# Fitting an antibody to an acidic helical face of a RelE/ParE toxin

How does an antibody grip a surface that is both charged and greasy? The site considered here, on a type II toxin-antitoxin RelE/ParE family toxin from Verrucomicrobiota, sets a run of carboxylates beside hydrophobic side chains and an arginine. Covering hydrophobic surface is generally rewarding, but covering a charge strips away its water, a cost that polar partners must repay.

Target sequence: MSRTLLYHSAIQREIRGILNYYEDISEQLADDFWDELTSAFDYARRFPFLHHFDPSGRRRCNLKRFPYHFLFLVTDLEIKVTVVRHNSRNPDYGALRR

Starting antibody Fv: VH: EVQLQQSGAELVKPGASVKLSCTASGFPISLRPMHWVKQRPEQGLEWIGRINIDKGETKYDPKFQGKATITADTSSNTAYLQLSSLTSEDTAVYYCARLGRLGYWGQGTTLTVSS VL: DIVLTQSQKFMSTSVGDRVSVTCKASQNVGNLLAWYQQKPGQSPKALIYSASNRHSGVPDRFTGSGSGTDFTLTISNVQSEDLAEYFCQQNYSSLYTFGGGTKLEIK

The two are predicted to dock like this:
């Protein structure tokens, strides 16, 4: 059974900020980030239990090429991405979002 | 999974205008540019232009300045290509696409301009 | 505009062969060149991005190479399903352009 992928309302703003940063360098780099991020979202949707836990207790996915990760919640029917943040960001940032 | 679903085939008369649509599923169209491409037999692929909603920008190949207008509606997650003052040279298949690294193409929309 | 020239409009080959499709850019585009495959009656499908990186699901027999102005798509061990037209495309400039295409026939 395929779970539905959902996003906290803050995710679009977080992603937009990262894309703006990479677009100022090159449009291709922004596309590379976007493709890796969206592929990682889909992988987390398909295989949520292959992802380790962050100290916050949420499941975590680290991007490989880019210094970003996201946290997500899993239910029987849904995967919800709750924060996309830089690896150096305060680990409390967005950690308790539902 | 990202998918691009395009509107159905159009048969229109010379001099009219037409508006073709491309609805994305997946993440919002506002986050990355959407491109439009024209293909006629023996002419290959011609880039028309693209829209970047978040930057408020459209870009067109000079050959399509005045012919093509690219717009988008974020609430329906749909991009549009409007073609004006249609002639037989506008008869083609039109694709929406995310080019380069992203590499997704719609199924194409056939436009036939015939009197 | 950056002109992409695919000097061979038609190429003919046999199953099992190795074939190379070339693309020459009118100016340096770094590695910002993509390859697309269009089978008869289908929309284009992405093969290669950034000159040499295969898109997901593209067989290993498709290899992109080159940088700057000279680019090559190599198909090793050609299969009957590789019958298609192949296009290069640059995204170095904000005005994207395509090569004229190369139609590959399988004898």
């Amino acid at each position: 059974m395929s779970r539905t992928l959902l996003y906290h309302s803050a995710i679009q703003r977080e992603i937009r900020g990262i894309l703006n940063y990479y677009e100022d360098i090159s449009e291709q780099l922004a596309d590379d980030f976007w493709d890796e991020l969206t592929s990682a979202f889909d992988y987390a949707r398909r295989f949520p239990f292959l992802h380790h836990f962050d100290p916050s207790g949420r499941r975590r996915c680290n991007l490989k090429r880019f210094p970003y990760h996201f946290l997500f919640l899993v239910t029987d029917l849904e995967i919800k991405v709750t924060v996309v943040r830089h690896n150096s960001r305060n680990p409390d940032y967005g950690a308790l979002r539902r | 999974e990202v998918q691009l679903q395009q509107s159905g085939a159009e048969l229109v008369k010379p001099g009219a205008s037409v508006k073709l649509s491309c609805t994305a599923s997946g993440f919002p169209i506002s986050l990355r540019p959407m491109h439009w491409v024209k293909q006629r037999p023996e002419q290959g692929l011609e880039w028309i232009g693209r829209i970047n909603i978040d930057k408020g920008e459209t870009k067109y190949d000079p050959k399509f300045q005045g012919k093509a207008t690219i717009t988008a509606d974020t609430s329906s997650n749909t991009a549009y290509l409007q073609l004006s003052s249609l002639t037989s040279e506008d008869t083609a298949v039109y694709y929406c696409a995310r080019l380069g690294r992203l590499g997704y193409w719609g199924q194409g929309t056939t436009l036939t301009v015939s009197s | 505009d950056i002109v992409l020239t695919q000097s061979q409009k038609f190429m003919s080959t046999s199953v099992g062969d190795r074939v190379s499709v070339t693309c020459k850019a009118s100016q340096n585009v770094g590695n910002l060149l993509a390859w697309y495959q269009q089978k008869p009656g289908q929309s284009p499908k992405a093969l290669i991005y950034s000159a040499s990186n295969r898109h997901s699901g593209v067989p290993d027999r498709f290899t992109g190479s080159g940088s700057g102005t000279d680019f090559t798509l190599t198909i090793s061990n050609v299969q009957s399903e590789d019958l298609a037209e192949y296009f290069c495309q640059q995204n170095y400039s904000s005005l994207y352009t395509f090569g004229g295409g190369t139609k590959l026939e399988i004898k």

Every structure and binding effect described here is computed, not measured. Numbering runs sequentially along each chain, without an antibody numbering scheme, and binder residues are marked heavy or light. Each step mutates the incumbent, the best design so far, and is compared with it.

## Heavy F27A + R32F + D54S

Heavy F27 rests against target Y7, W34 and F41. Heavy R32 forms salt bridges with target E23 and D31, and heavy D54 with target R16. What's the verdict on replacing all three?

Very unfavourable, with much weaker predicted binding. The variant has no reliable placement on the target. Losing aromatic packing and charge pairs together is a plausible cause, though the blame cannot be divided.

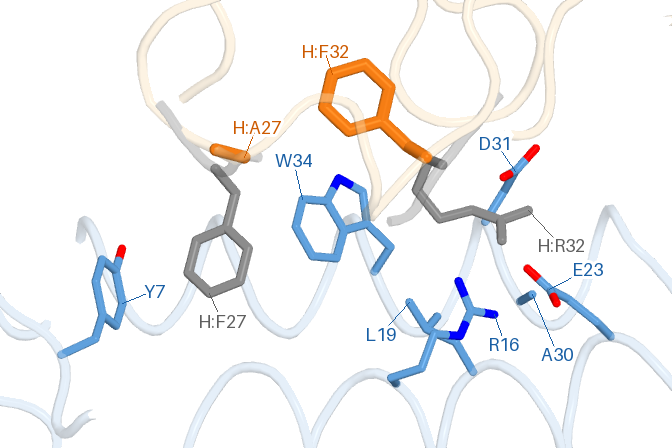
Heavy R32F and F27A are overlaid on the earlier pose near target Y7, E23, D31 and W34, with old side chains gray, new ones orange and target residues blue. In every panel, a dashed line is a polar contact in that particular model; some don't hold up in repeat predictions, and the text doesn't count them.

## Heavy F27Q + R101N and light L32Y

Heavy F27 lies on its aromatic patch, heavy R101 pairs with target D32 and D35 in CDR-H3, and light L32 touches target Q28. What consequence do these mutations have for binding?

Hardly any, by prediction, so the incumbent stays. Heavy Q27 loses the patch, but heavy N101 hydrogen-bonds to the same aspartates and light Y32 still meets target Q28. New hydrogen bonds from CDR-H2 to target N20 and E23 may offset the losses.

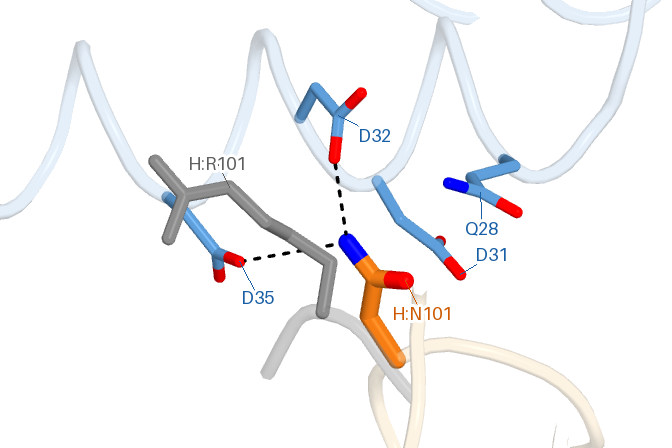
Heavy R101N is shown with target Q28, D31, D32 and D35.

## Heavy L99D

Heavy L99, in CDR-H3, only grazes target D31. In what direction, if any, would an aspartate move binding?

Sharply upward in the prediction, making this the incumbent. Heavy D99 packs against target W34, and heavy R101 gains a hydrogen bond to the backbone of target Q28. Yet the new carboxylate sits near target D35, where repulsion would be expected. The contacts do not fully explain the gain; perhaps aspartate helps shape the loop.

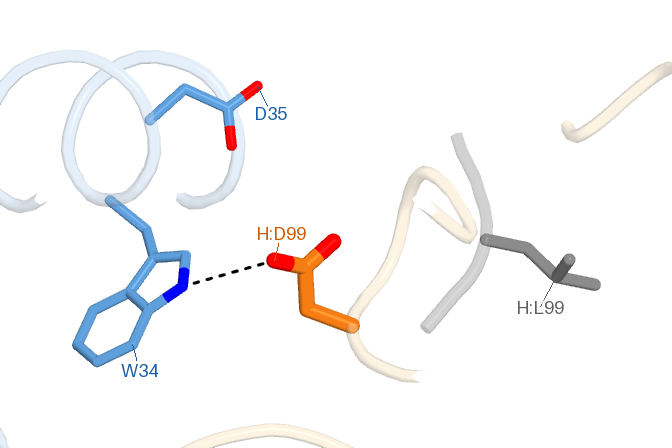
Heavy L99D is shown near target W34 and D35, with the old binder overlaid on the new pose.

## Heavy K55G

Heavy K55, in CDR-H2, pairs with target E23 but lies close to the positive target R16. What's the verdict on removing its side chain?

Strongly unfavourable: modelled binding is much weaker. Glycine makes no lasting contact, and heavy R101 loses its backbone bond to target Q28. The salt bridge probably outweighs the repulsion, and glycine may also loosen the loop.

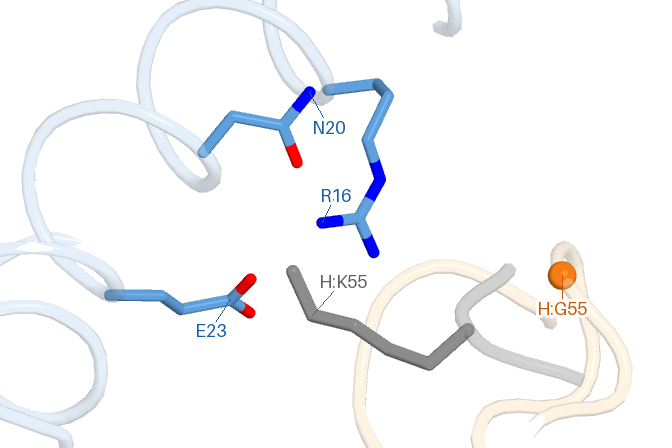
Heavy K55G is shown with target R16, N20 and E23.

## Heavy F27M + L31R + Y104P

Heavy F27 covers target Y7, W34, T38 and F41, heavy L31 nestles among target Q12, I15, R16 and W34, and heavy Y104 brushes target T38. What follows from changing them together?

Binding is predicted to become far weaker. Heavy M27 and P104 have no stable contacts, and heavy R31 keeps only the backbone hydrogen bond to target R16. Contacts with target Q12 also vanish. A charge probably suits leucine's greasy niche poorly, although this step cannot isolate that effect.

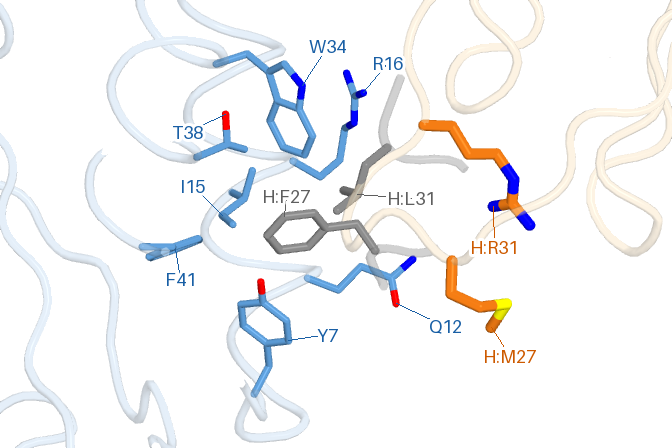
Heavy L31R and F27M are shown with target Y7, Q12, I15, R16, W34 and F41.

## Heavy I53T + D99L and light H55N

Heavy D99 touches target W34, while heavy I53 and light H55 make no consistent contact. Which way would these mutations move binding?

Steeply downward, in the model. The binder shifts, heavy L99 merely skims target D31, and heavy F27 leaves target Y7, W34 and T38. The other two positions still make no steady contact. This fits the earlier benefit of aspartate, though they could contribute indirectly.

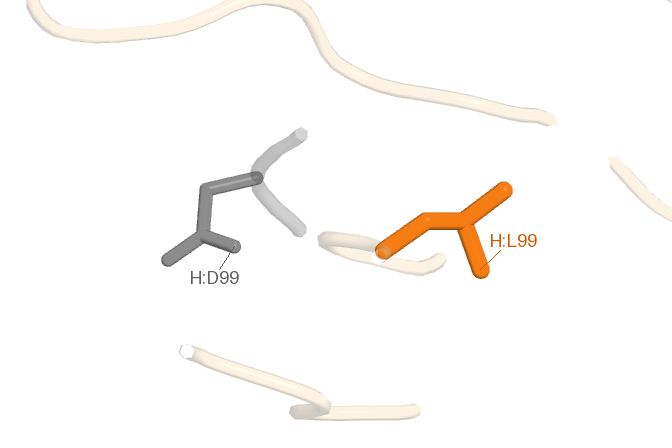
Heavy D99L is shown with the old binder overlaid on the new pose and no target residue near enough to draw.

## Heavy P28F + G100F and light L32N

Heavy P28 touches target Q12, heavy G100 scarcely reaches target D31, and light L32 leans on target Q28. What's the verdict on this trio?

Favourable: predicted binding improves, and all three carry forward. Heavy F28 spreads across target Y7, I11, Q12 and I15. Heavy F100 lies along target E23, E27 and D31, its backbone hydrogen-bonding to D31. Light N32 loses contact, and heavy R32 releases target E23, but heavy R50 gains a salt bridge to target E27. Added packing may help, since even acidic side chains have carbon stems for a ring to cover.

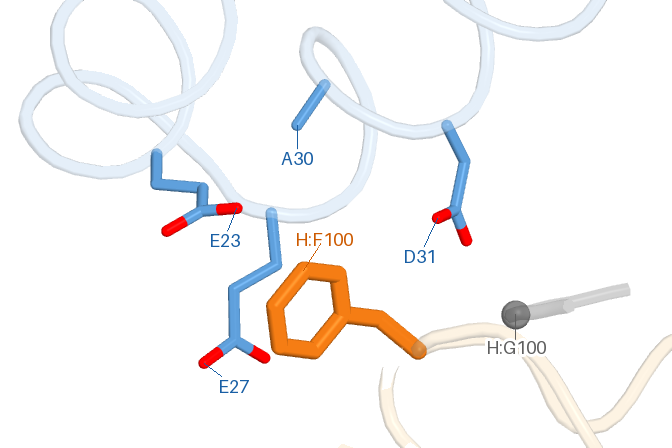
Heavy G100F is shown with target E23, E27, A30 and D31.

## Heavy F28P + N52H + F100S

Heavy F28 and F100 make the packing just described, while heavy N52 sits at the fringe of target R16 and E23. What consequence does replacing them have?

Computed binding becomes much weaker. Heavy P28 reaches only target Q12, and heavy H52 stays peripheral. Heavy S100 hydrogen-bonds to target E27, but the ring's packing disappears, as does the heavy R50 salt bridge. New charge pairs from heavy R32 apparently cannot compensate.

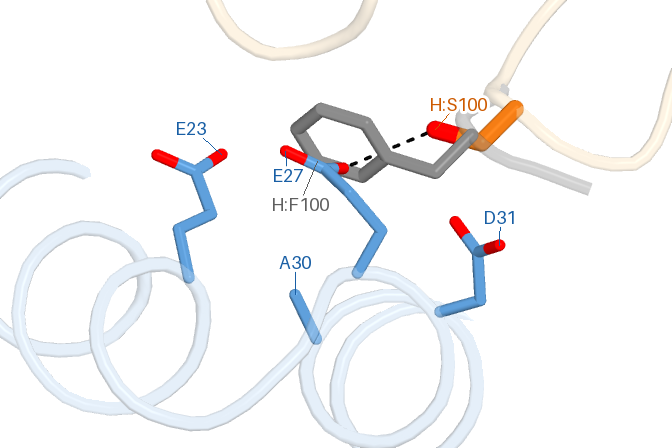
Heavy F100S is shown with target E23, E27, A30 and D31.

## Heavy F28G

The heavy F28 ring, in CDR-H1, contacts target Y7, I11, Q12 and I15. In what direction, if any, would glycine move binding?

Predicted binding stays about where it is, and the incumbent is kept. Heavy G28 makes a backbone hydrogen bond to target Q12, heavy S30 adds one to target R16, and heavy R32 regains target E23. The ring seems replaceable, which points, without proof, toward heavy F100 as the more valuable phenylalanine.

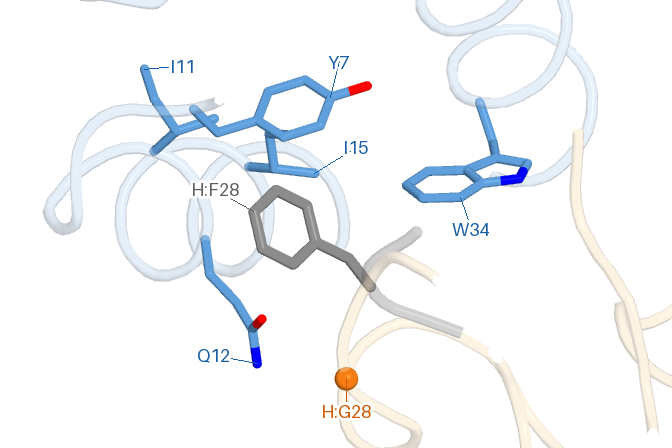
Heavy F28G is shown with target Y7, I11, Q12, I15 and W34.

## Heavy R32S

Heavy R32, in CDR-H1, pairs with target D31 and lies against target W34. What's the verdict on serine?

Unfavourable, with weaker predicted binding. Heavy S32 hardly reaches the tryptophan and forms no salt bridge. Arginine probably suits this boundary between acidic and aromatic surface because it offers both charge and a long side chain for packing.

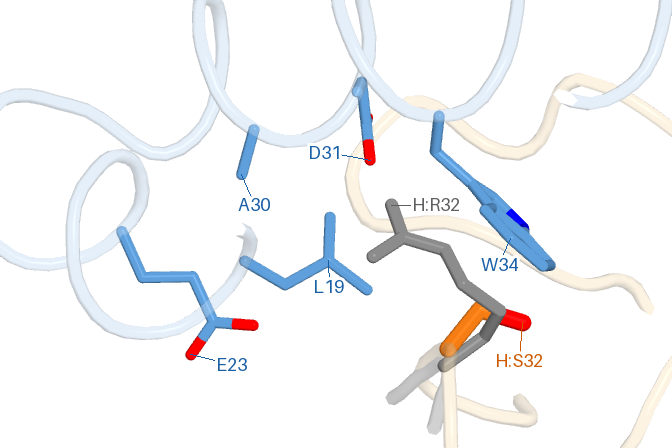
Heavy R32S is shown with target L19, E23, D31 and W34.

## Heavy N52E + I53P and light S50M

Heavy N52 skims target R16 and E23, heavy I53 has no regular partner, and light S50 hydrogen-bonds to target Q28. What do these mutations do to binding?

It is predicted to become stronger, and the variant takes over as incumbent. Light M50 packs against target Q28, and heavy S30 gains a backbone hydrogen bond to target R16. Heavy P53 stays out of contact, while heavy E52 brings a like charge near target E23. Methionine packing or a stiffer CDR-H2 might help, but the contacts leave the cause unclear.

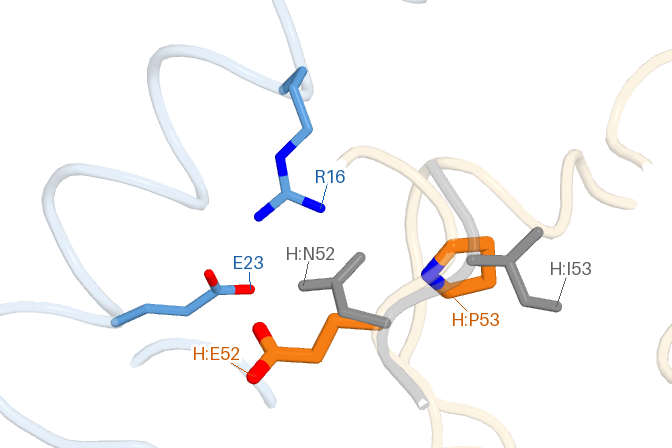
Heavy N52E and I53P are shown with target R16 and E23.

## Heavy F28P + F100G and light N91D

Heavy F28 now touches only target Q12, heavy F100 spans target E23, E27 and D31, and light N91 grazes target Q28. Where would these mutations take binding?

Far downward, by prediction, with no dependable pose. Losing the heavy F100 ring is a reasonable suspect, although another carboxylate facing an acidic site could also hurt.

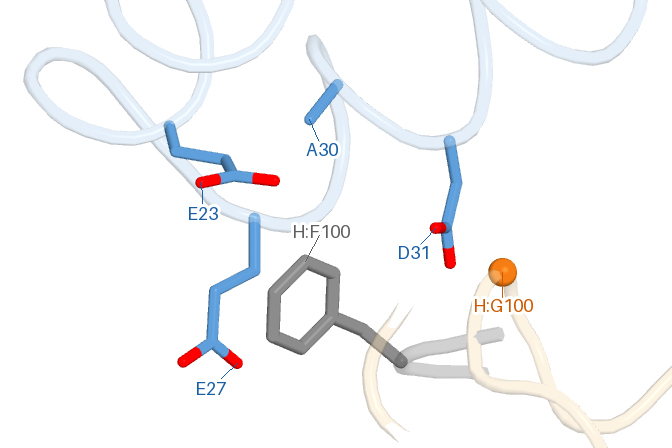
Heavy F100G is overlaid on the earlier pose beside target E23, E27, A30 and D31.

## Heavy R50K

Heavy R50, in CDR-H2, forms a salt bridge with target E27. What's the verdict on lysine, which has the same charge?

Very unfavourable: modelled binding weakens greatly. Heavy K50 only just reaches the glutamate. Arginine's extra length and broad, hydrogen-bonding guanidinium group seem to matter here beyond charge alone.

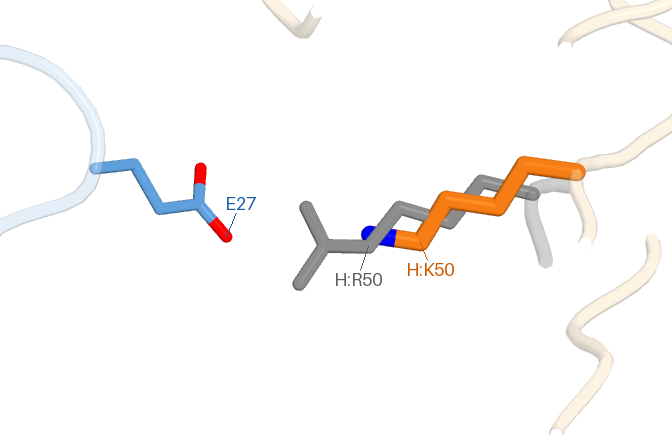
Heavy R50K is shown with target E27.

## Heavy F28T + R50K and light N91Y

Heavy F28 contacts target Q12, heavy R50 pairs with target E27, and light N91 brushes target Q28. What consequence does this combination have?

Expected binding becomes far weaker, and no trustworthy pose emerges. Lysine alone is already costly, so it may account for much of this; the other mutations provide no rescue.

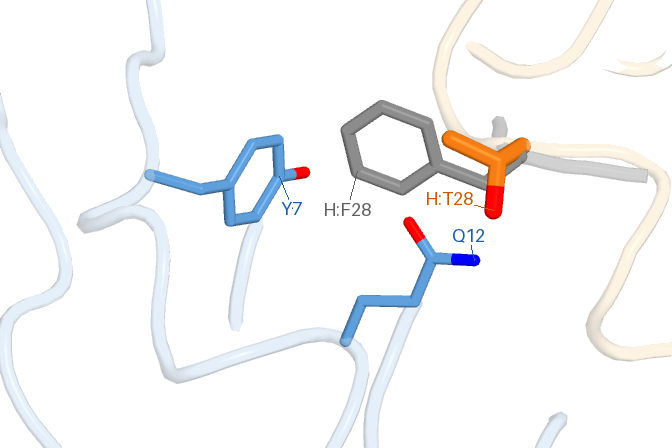
Heavy F28T is shown with target Y7 and Q12.

## Heavy R32Y + F100S and light M50S

Heavy R32 links target D31 and W34, heavy F100 covers the acidic stretch, and light M50 rests on target Q28. In what direction would binding move?

A long way down, in the prediction. The complex cannot be modelled with confidence. Giving up a salt bridge along with packing probably removes too much support.

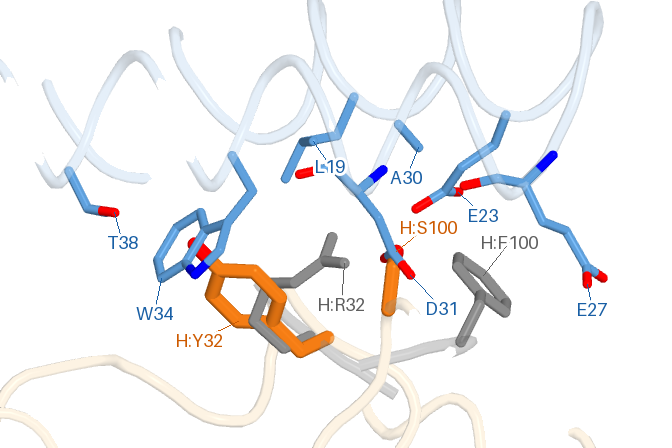
Heavy R32Y and F100S are overlaid on the earlier pose near target E23, E27, D31 and W34.

## Heavy R32W

Heavy R32 still engages target D31 and W34. What's the verdict on tryptophan, which can pack against other aromatics?

Strongly unfavourable, with much weaker predicted binding and no convincing pose. Like serine, tryptophan cannot form the salt bridge. Its rigid bulk may also fit poorly, which would explain the larger penalty.

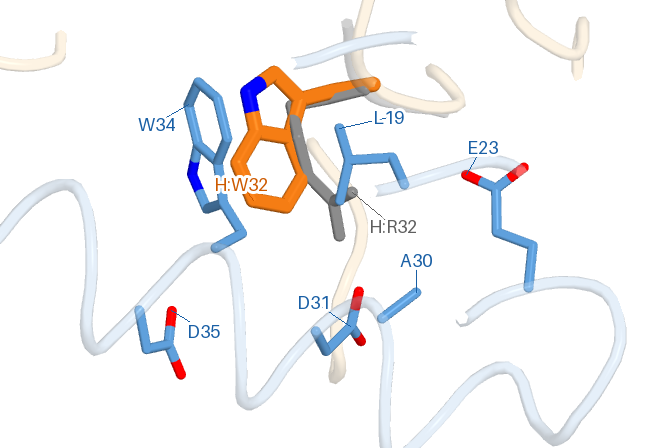
Heavy R32W is overlaid on the earlier pose near target L19, E23, D31 and W34.

## Heavy S30F + R32F + F100S

Heavy S30 hydrogen-bonds to target Q12 and R16, heavy R32 pairs with target D31, and heavy F100 lies across target E23, E27 and D31. What happens to binding with these replacements?

It is predicted to become much weaker, again without a credible pose. Phenylalanine can supply neither serine's hydroxyl nor arginine's charge, and the ring at heavy 100 is gone. Any of these losses could contribute.

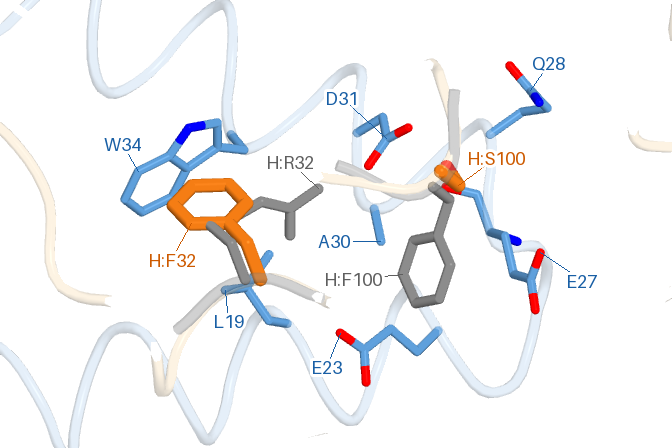
Heavy R32F and F100S are overlaid on the earlier pose near target E23, E27, D31 and W34.

## What this target wants from a binder

The best design carries heavy P28F + N52E + I53P + L99D + G100F and light L32N + S50M. It is predicted to bind far better than the start, with a confidently modelled interface.

Final sequence: VH: EVQLQQSGAELVKPGASVKLSCTASGFFISLRPMHWVKQRPEQGLEWIGRIEPDKGETKYDPKFQGKATITADTSSNTAYLQLSSLTSEDTAVYYCARDFRLGYWGQGTTLTVSS VL: DIVLTQSQKFMSTSVGDRVSVTCKASQNVGNNLAWYQQKPGQSPKALIYMASNRHSGVPDRFTGSGSGTDFTLTISNVQSEDLAEYFCQQNYSSLYTFGGGTKLEIK

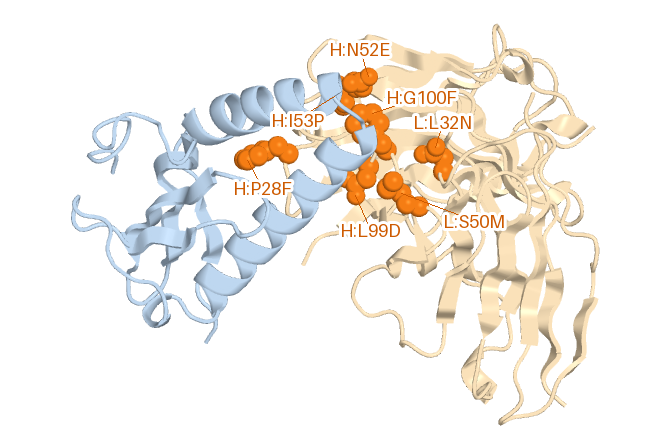
The final complex shows the target in pale blue and the binder in pale orange, with side chains that differ from the start as orange spheres.

The predictions favor arginine at heavy 50, reaching target E27, and at heavy 32, between target D31 and W34. They favor aspartate at heavy 99 despite its acidic neighbours, and lysine over glycine at heavy 55, although that lysine is not among the final contacts. Heavy R101 binds target D31, D32 and D35, but asparagine is tolerated there in one combination.

Evidence for packing comes from combined mutations and is less certain. It supports phenylalanine at heavy 100 across target E23, E27 and D31, and leucine at heavy 31 among target I15, L19 and W34. Heavy S30 supplies hydrogen bonds to target Q12 and R16, heavy F27 adds packing on target W34, and light M50 covers target Q28. Heavy 28 can do without its ring.

The predictions argue against lysine at heavy 50, serine or aromatics at heavy 32, and probably small residues at heavy 100. On this acidic face, they favor well-placed arginines beside close packing over simply adding positive charge.